Nanobody substitutions against an Aureispira T9SS type A sorting domain-containing protein

The target is a T9SS type A sorting domain-containing protein from an unclassified Aureispira, possibly a single domain of it: MMDLSYELPEGLEKGQLVVTSTTGARMTQVALRNNVGQLTLNTKEWVSGIYFATLFCEGQEAKVFKIVIQK

The starting nanobody, numbered sequentially along the chain: QVQLQESGGGLVQAGGSLRLSCAASRSLSSLWRMNWYRQPPGMQRELVATIFGDDVTYYADSVKGRFTISRDRARNTVYLQMNSLKPEDTGVYYCNALDVDEDNLEPQDYWGQGTQVTVSS

This is the structural model for those sequences.
């Protein structure tokens, strides 16, 4: 399990978080429903390695974050 | 190291369609994500559509159901089919590739120069 805290830009209250592997395979997709919030990702089936989280918000450029999973 | 060239923009009436193309200088199968962005007049650039390495797609709510991102791996080309165009879709459309540097596993952005789309009422 991995806990994430987030704040959406421009006071927005709606977004999507998509986590992919280094080859672009989708690991999970989560709807974000608050301007500031927390969520928990189920990483039990993820192998150790680097993943990328992309934050999509309407009217915004997508933002990419690196995630490291160590087991 | 990747060069992207957009084409297919132009002037079209509301309700019409356009198909944008983005030709990549190397095989798209080596790129992990491709995006289309647009910059409306006087506004900041915004994401329109994404196609991930596994061909899963994401669309901004403003274009969902009207625009389709796709790729042709044989032609090293990504497309944006834009249907039911509205004046609000006017802007410069940019192709963007996000790849991963093999040595340090950091994302690297590549951008095209953009193609103008103008939708008249």
């Amino acid at each position: 399990m991995m806990d994430l805290s987030y704040e959406l830009p421009e006071g927005l209250e709606k977004g999507q978080l998509v986590v992919t592997s280094t080859t672009g395979a989708r690991m999970t997709q989560v709807a974000l429903r608050n301007n500031v919030g927390q969520l928990t990702l189920n990483t039990k089936e993820w192998v150790s390695g680097i993943y990328f989280a992309t934050l999509f918000c309407e009217g915004q450029e997508a933002k990419v974050f690196k995630i490291v999973i160590q087991k | 190291q990747v060069q992207l060239q957009e084409s297919g923009g132009g002037l079209v009436q509301a309700g019409g369609s356009l198909r944008l193309s983005c030709a990549a200088s190397r095989s798209l199968s080596s790129l992990w994500r491709m995006n289309w962005y647009r910059q409306p007049p006087g506004m900041q650039r915004e994401l329109v559509a994404t196609i991930f390495g596994d061909d899963v797609t994401y669309y901004a709510d403003s274009v969902k159901g009207r625009f389709t991102i796709s790729r042709d791996r044989a032609r090293n080309t990504v497309y944006l089919q834009m249907n039911s165009l509205k004046p609000e879709d006017t802007g410069v459309y940019y192709c963007n590739a996000l790849d991963v540097d093999e040595d340090n596993l950091e994302p690297q952005d590549y951008w095209g120069q953009g193609t103008q789309v103008t939708v008249s009422s």

All structures and outcomes here are computed predictions, judged at the interface, rather than measurements.

The first candidate changes the starting design, our initial template, with Y58→N in CDR2, where the tyrosine rests against target Q16 and F56. It comes out behind in the prediction. No reliable pose emerges, but asparagine is probably too small and polar to replace a ring against F56.

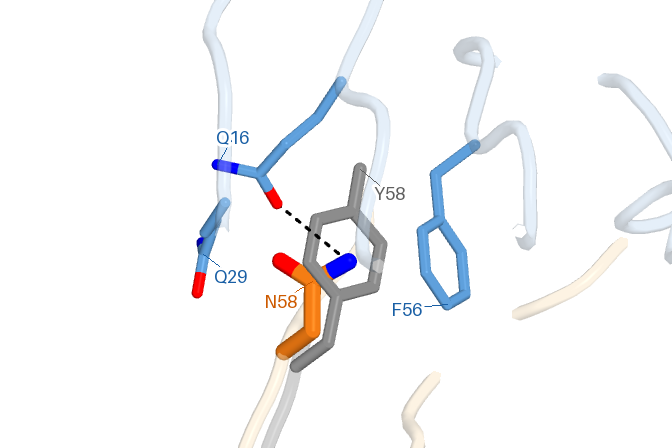
Y58→N near target Q16, Q29 and F56, with the old side chain gray, the new one orange and target residues blue. The close-ups each come from a single predicted structure, whose polar contacts are dashed; a bond that most other predictions lack is treated as absent in the text.

W32→D replaces a CDR1 tryptophan lying against target T20, T23, G24 and F52. The prediction puts this candidate behind. Its placement is also uncertain; plausibly, aspartate gives up broad packing and brings a charge to an uncharged patch.

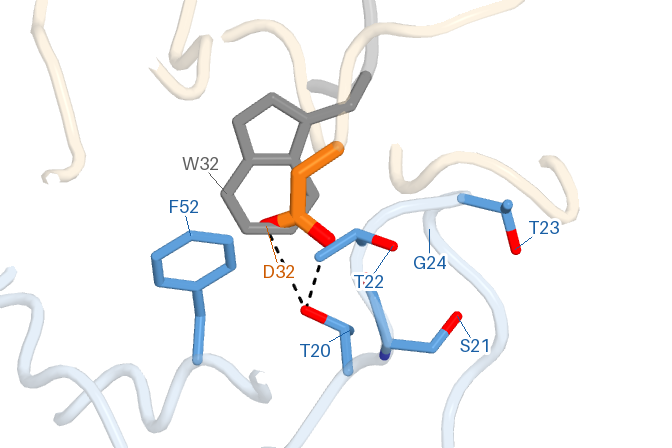
W32→D beside target T20 to G24 and F52.

In CDR2, D54→W replaces an aspartate that hydrogen bonds to the backbone of target R26. This one falls behind, again without a dependable pose. Losing a small, negative hydrogen-bond acceptor beside an arginine may be the cost.

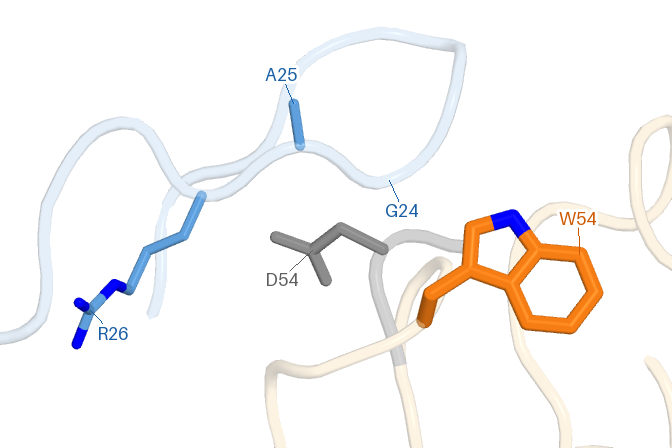
D54→W beside target G24, A25 and R26.

W32→F shrinks the ring on the target's T20 patch, while L105→E replaces a CDR3 leucine touching target I50. The pair comes out level, and the template stays. F32 trades target T23 for T22, E105 still reaches I50, and binder L98 loses target V64. Both substitutions may be tolerated, or their effects may cancel.

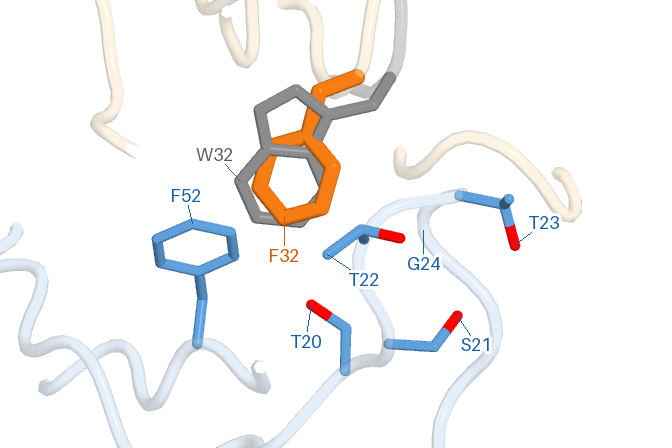
W32→F beside target T20 to G24 and F52.

G53→Q adds a side chain in CDR2, where glycine only grazes target T23 and G24. The candidate comes out far ahead in the prediction and becomes the template. Q53 packs against G24, binder W32 gains a hydrogen bond to the target's T22 backbone, and binder D54 forms a salt bridge with target R26, although L98 loses V64. The gain may reflect a better seating of the neighboring loops more than glutamine's own contact.

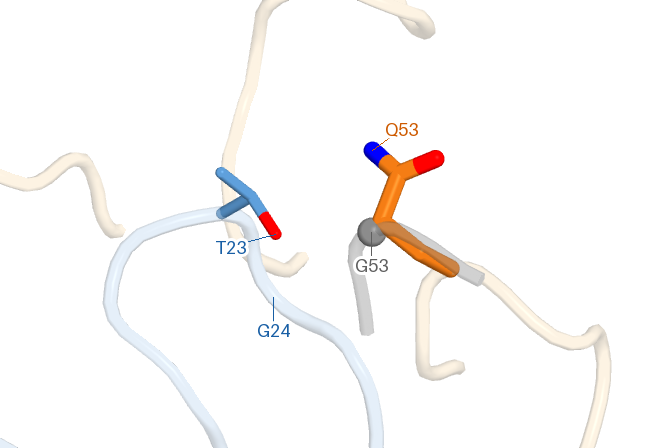
G53→Q next to target T23 and G24.

Next, W32→F is paired with V56→S in CDR2. The tryptophan now also hydrogen bonds to the backbone of target S21 and T22, and the valine leans on target R26. Together they come out ahead, and both are carried forward. F32 packs against target T22, T23, G24 and F52, while S56 hydrogen bonds to R26, which loses its salt bridge with D54. A hydroxyl is a sensible partner for arginine, but neither substitution can be credited alone.

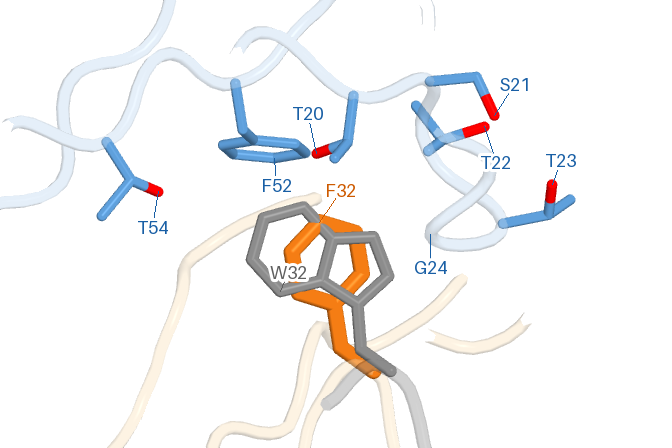
W32→F with target T20 to G24, F52 and T54.

R33→H alters the CDR1 arginine that packs against and hydrogen bonds to target T54. In the prediction it lands far behind. Histidine touches target T20 instead, and binder R45 loses its packing on target E61. The shorter side chain apparently cannot reach T54.

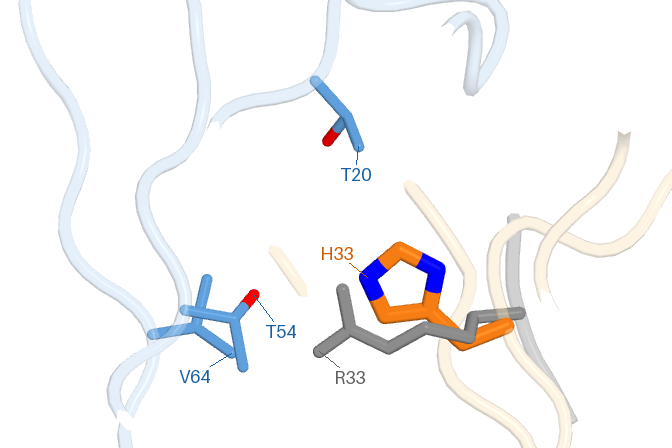
R33→H among target T20, T54 and V64.

L98→F enlarges a CDR3 leucine that, in this template, again touches target V64. The candidate comes out behind. Phenylalanine keeps V64 and the D54 salt bridge returns, but binder F32, F52 and Q53 lose their packing on target F52, T20 and G24, respectively. The extra bulk may nudge the other loops out of place.

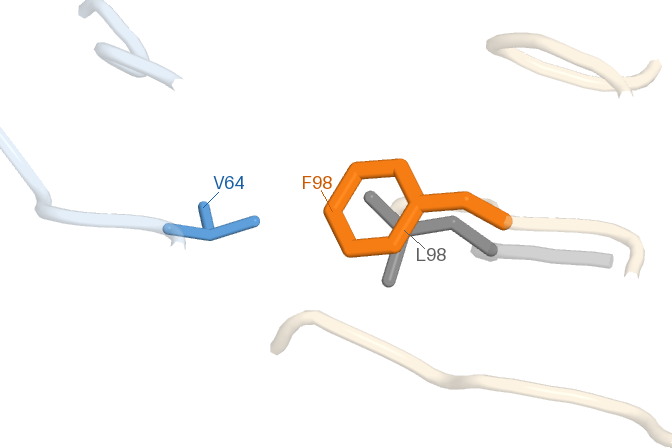
L98→F against target V64.

Y58→R and L105→P replace the tyrosine on target Q16 and F56 and the leucine on target I50. The prediction leaves this pair far behind. R58 hydrogen bonds to Q16 and still touches F56, but P105 leaves I50 and merely brushes target K66. Binder T50 also loses F56, and binder D61 loses its salt bridge to target K14. Poorer hydrophobic packing at either site could be responsible.

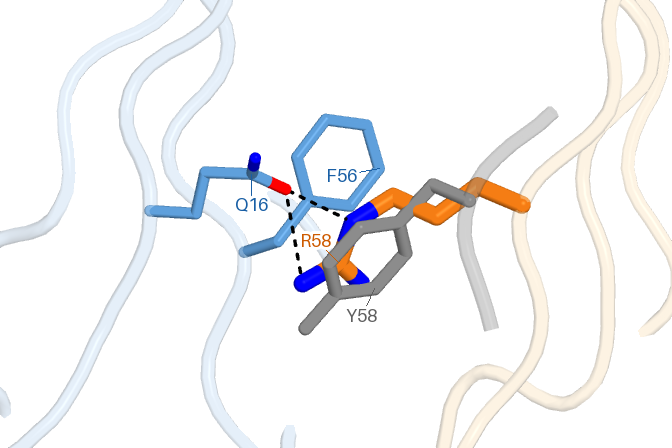
Y58→R with target Q16 and F56.

E106→D shortens the CDR3 glutamate that forms a salt bridge with target K66. It comes out even and is not kept. Aspartate preserves the bridge, and the backbone of binder L105 gains a hydrogen bond to K66. Either acid seems to serve, perhaps because lysine is flexible.

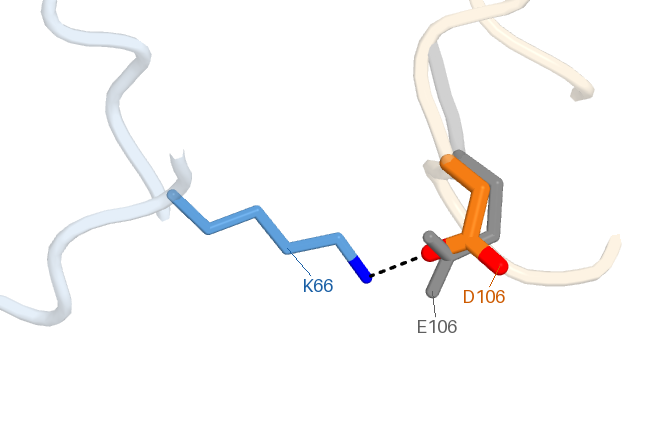
E106→D facing target K66.

F32→H changes the ring lying on target T22, T23, G24 and F52. This candidate moves ahead in the prediction and is the new template. Histidine keeps all that packing except T23 and adds hydrogen bonds to target T20 and the T22 backbone. A compact ring with polar nitrogens appears well suited to this threonine-rich loop.

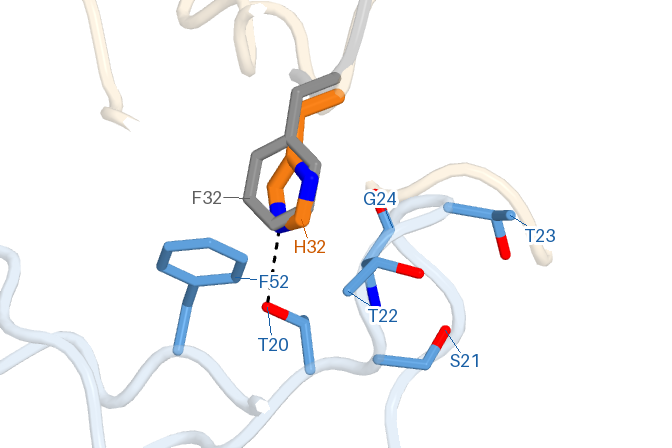
F32→H beside target T20 to G24 and F52.

Q53→G removes the glutamine side chain, at a position that packs on target G24 and shares a backbone hydrogen bond with it. The result is about level, so Q53 stays. The backbone bond survives, and binder D54 picks up contacts with target G24, A25 and R26, while H32, S56 and L98 each lose one. Despite its earlier large gain, glutamine seems dispensable in this background, perhaps because D54 compensates.

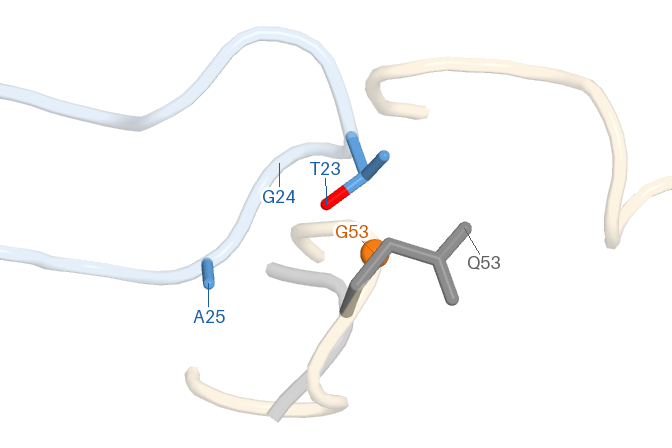
Q53→G near target T23, G24 and A25.

T50→P replaces a CDR2 threonine in contact with target F56. The candidate comes out behind. Proline still touches F56, and H32 even gains a bond to the target's G24 backbone, so the contacts do not explain the loss. Proline may strain the nanobody's own backbone.

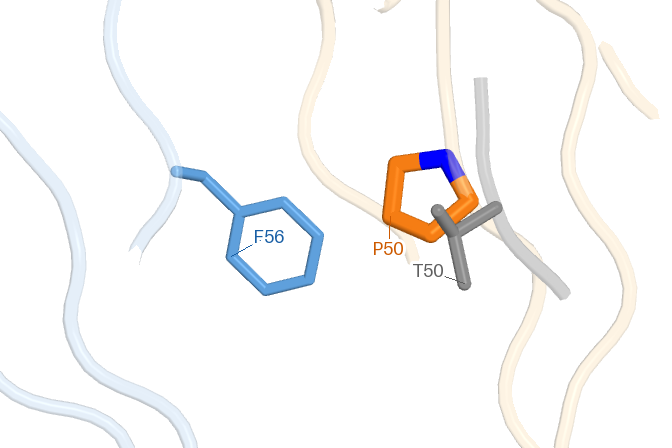
T50→P against target F56.

Within CDR1, L31→F changes a residue with no consistent target contact, and H32→F replaces the histidine bonded to target T20 and T22. The combination finishes far behind. F31 finds no lasting partner, F32 packs without hydrogen bonding, and L98 loses V64. Giving up histidine likely explains part of the drop, and F31 may add to it by disturbing the loop.

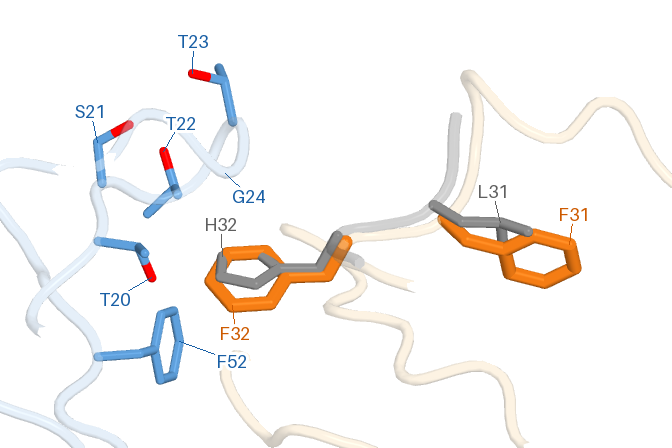
H32→F and L31→F near target T20 to G24 and F52.

L98→A trims the leucine on target V64. The prediction places it behind the template. Alanine makes no persistent contact, and H32 loses target F52 while gaining a bond to the G24 backbone. With phenylalanine also trailing, a mid-sized side chain seems to fit best, perhaps by supporting neighboring loops, since the V64 contact itself comes and goes.

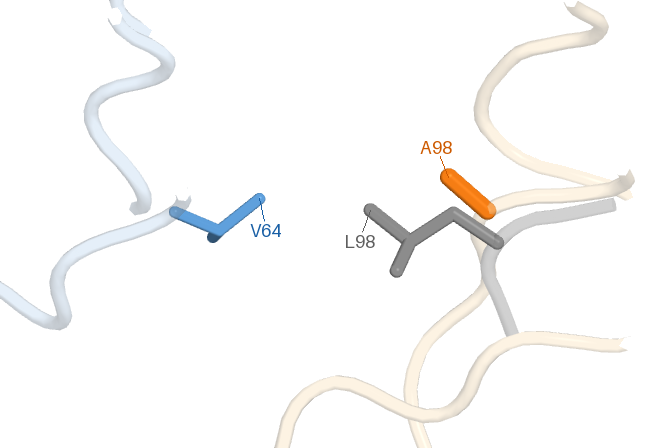
L98→A beside target V64.

H32→F, at the histidine bonded to target T20 and T22, now accompanies P107→A, at a CDR3 proline packed on target F52 and V64. This candidate comes out behind. F32 lacks both hydrogen bonds, and A107 has no stable hold on the target. Either loss could matter.

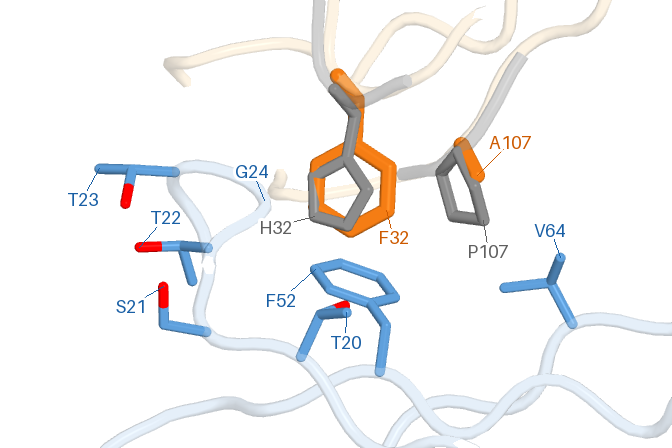
H32→F and P107→A with target T20 to G24, F52 and V64.

P107→A is then made alone, replacing the proline on target F52 and V64. It comes out neither ahead nor behind, and proline stays. Alanine retains F52, and the backbone of L105 bonds to target K66. This points to H32→F as the main cost in the previous pair.

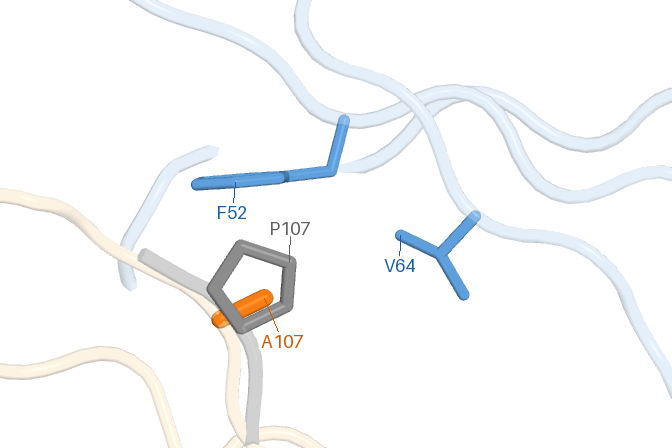
P107→A beside target F52 and V64.

D54→L replaces the CDR2 aspartate, which by now only skims target R26. It comes out far behind in the prediction. Leucine has no steady partner, H32 loses its T22 bond and its packing on target F52, and R33 loses its packing on T54. As with tryptophan, a larger, uncharged residue fares poorly, suggesting that aspartate helps through loop shape or attraction to R26.

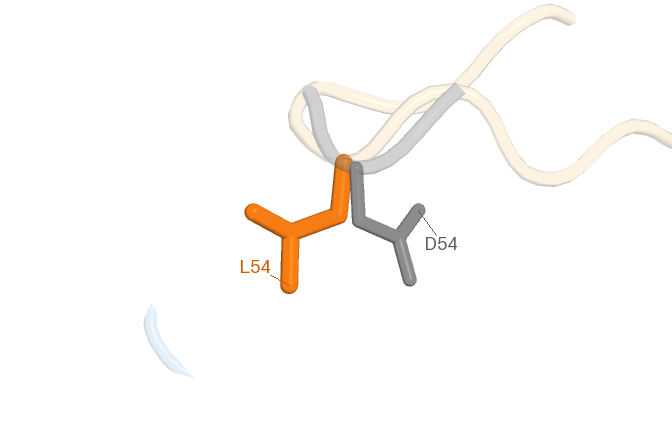
D54→L, with the old binder laid onto the new pose and no target residue close enough to draw.

The best design carries W32→H, G53→Q and V56→S, and comes out far ahead of the start with a confidently predicted interface: QVQLQESGGGLVQAGGSLRLSCAASRSLSSLHRMNWYRQPPGMQRELVATIFQDDSTYYADSVKGRFTISRDRARNTVYLQMNSLKPEDTGVYYCNALDVDEDNLEPQDYWGQGTQVTVSS

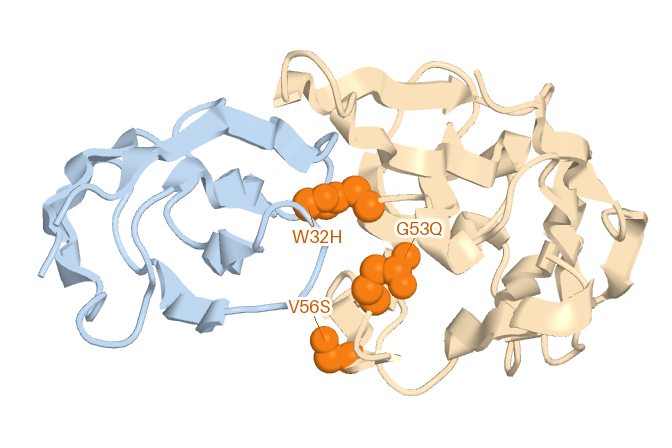
The final complex, with the target pale blue, the binder pale orange and side chains that differ from the start as orange spheres.

The predictions favor a binder that packs across the target's strands and offers polar partners to its T20 to R26 stretch. They prefer a hydrogen-bonding ring, histidine, at binder position 32, arginine at 33 to reach target T54, and aspartate at 54. Q53 and S56 sit well beside target G24 and R26, though glycine can stand in at 53 in the final background and serine was never tested alone. Target F56 is best met by binder Y58 and T50, and target V64 by leucine at 98. Either acid at 106 pairs with target K66, and 107 accepts alanine. Binder F52 and V100 and the framework contacts with the target's E58 to A62 also line the interface, but were never varied.

The predictions argue against aspartate at binder position 32, histidine at 33, proline at 50, bulky hydrophobic residues at 54, asparagine at 58, and a much larger or smaller side chain at 98. Y58→R with L105→P and L31→F with H32→F are also disfavored, though as pairs.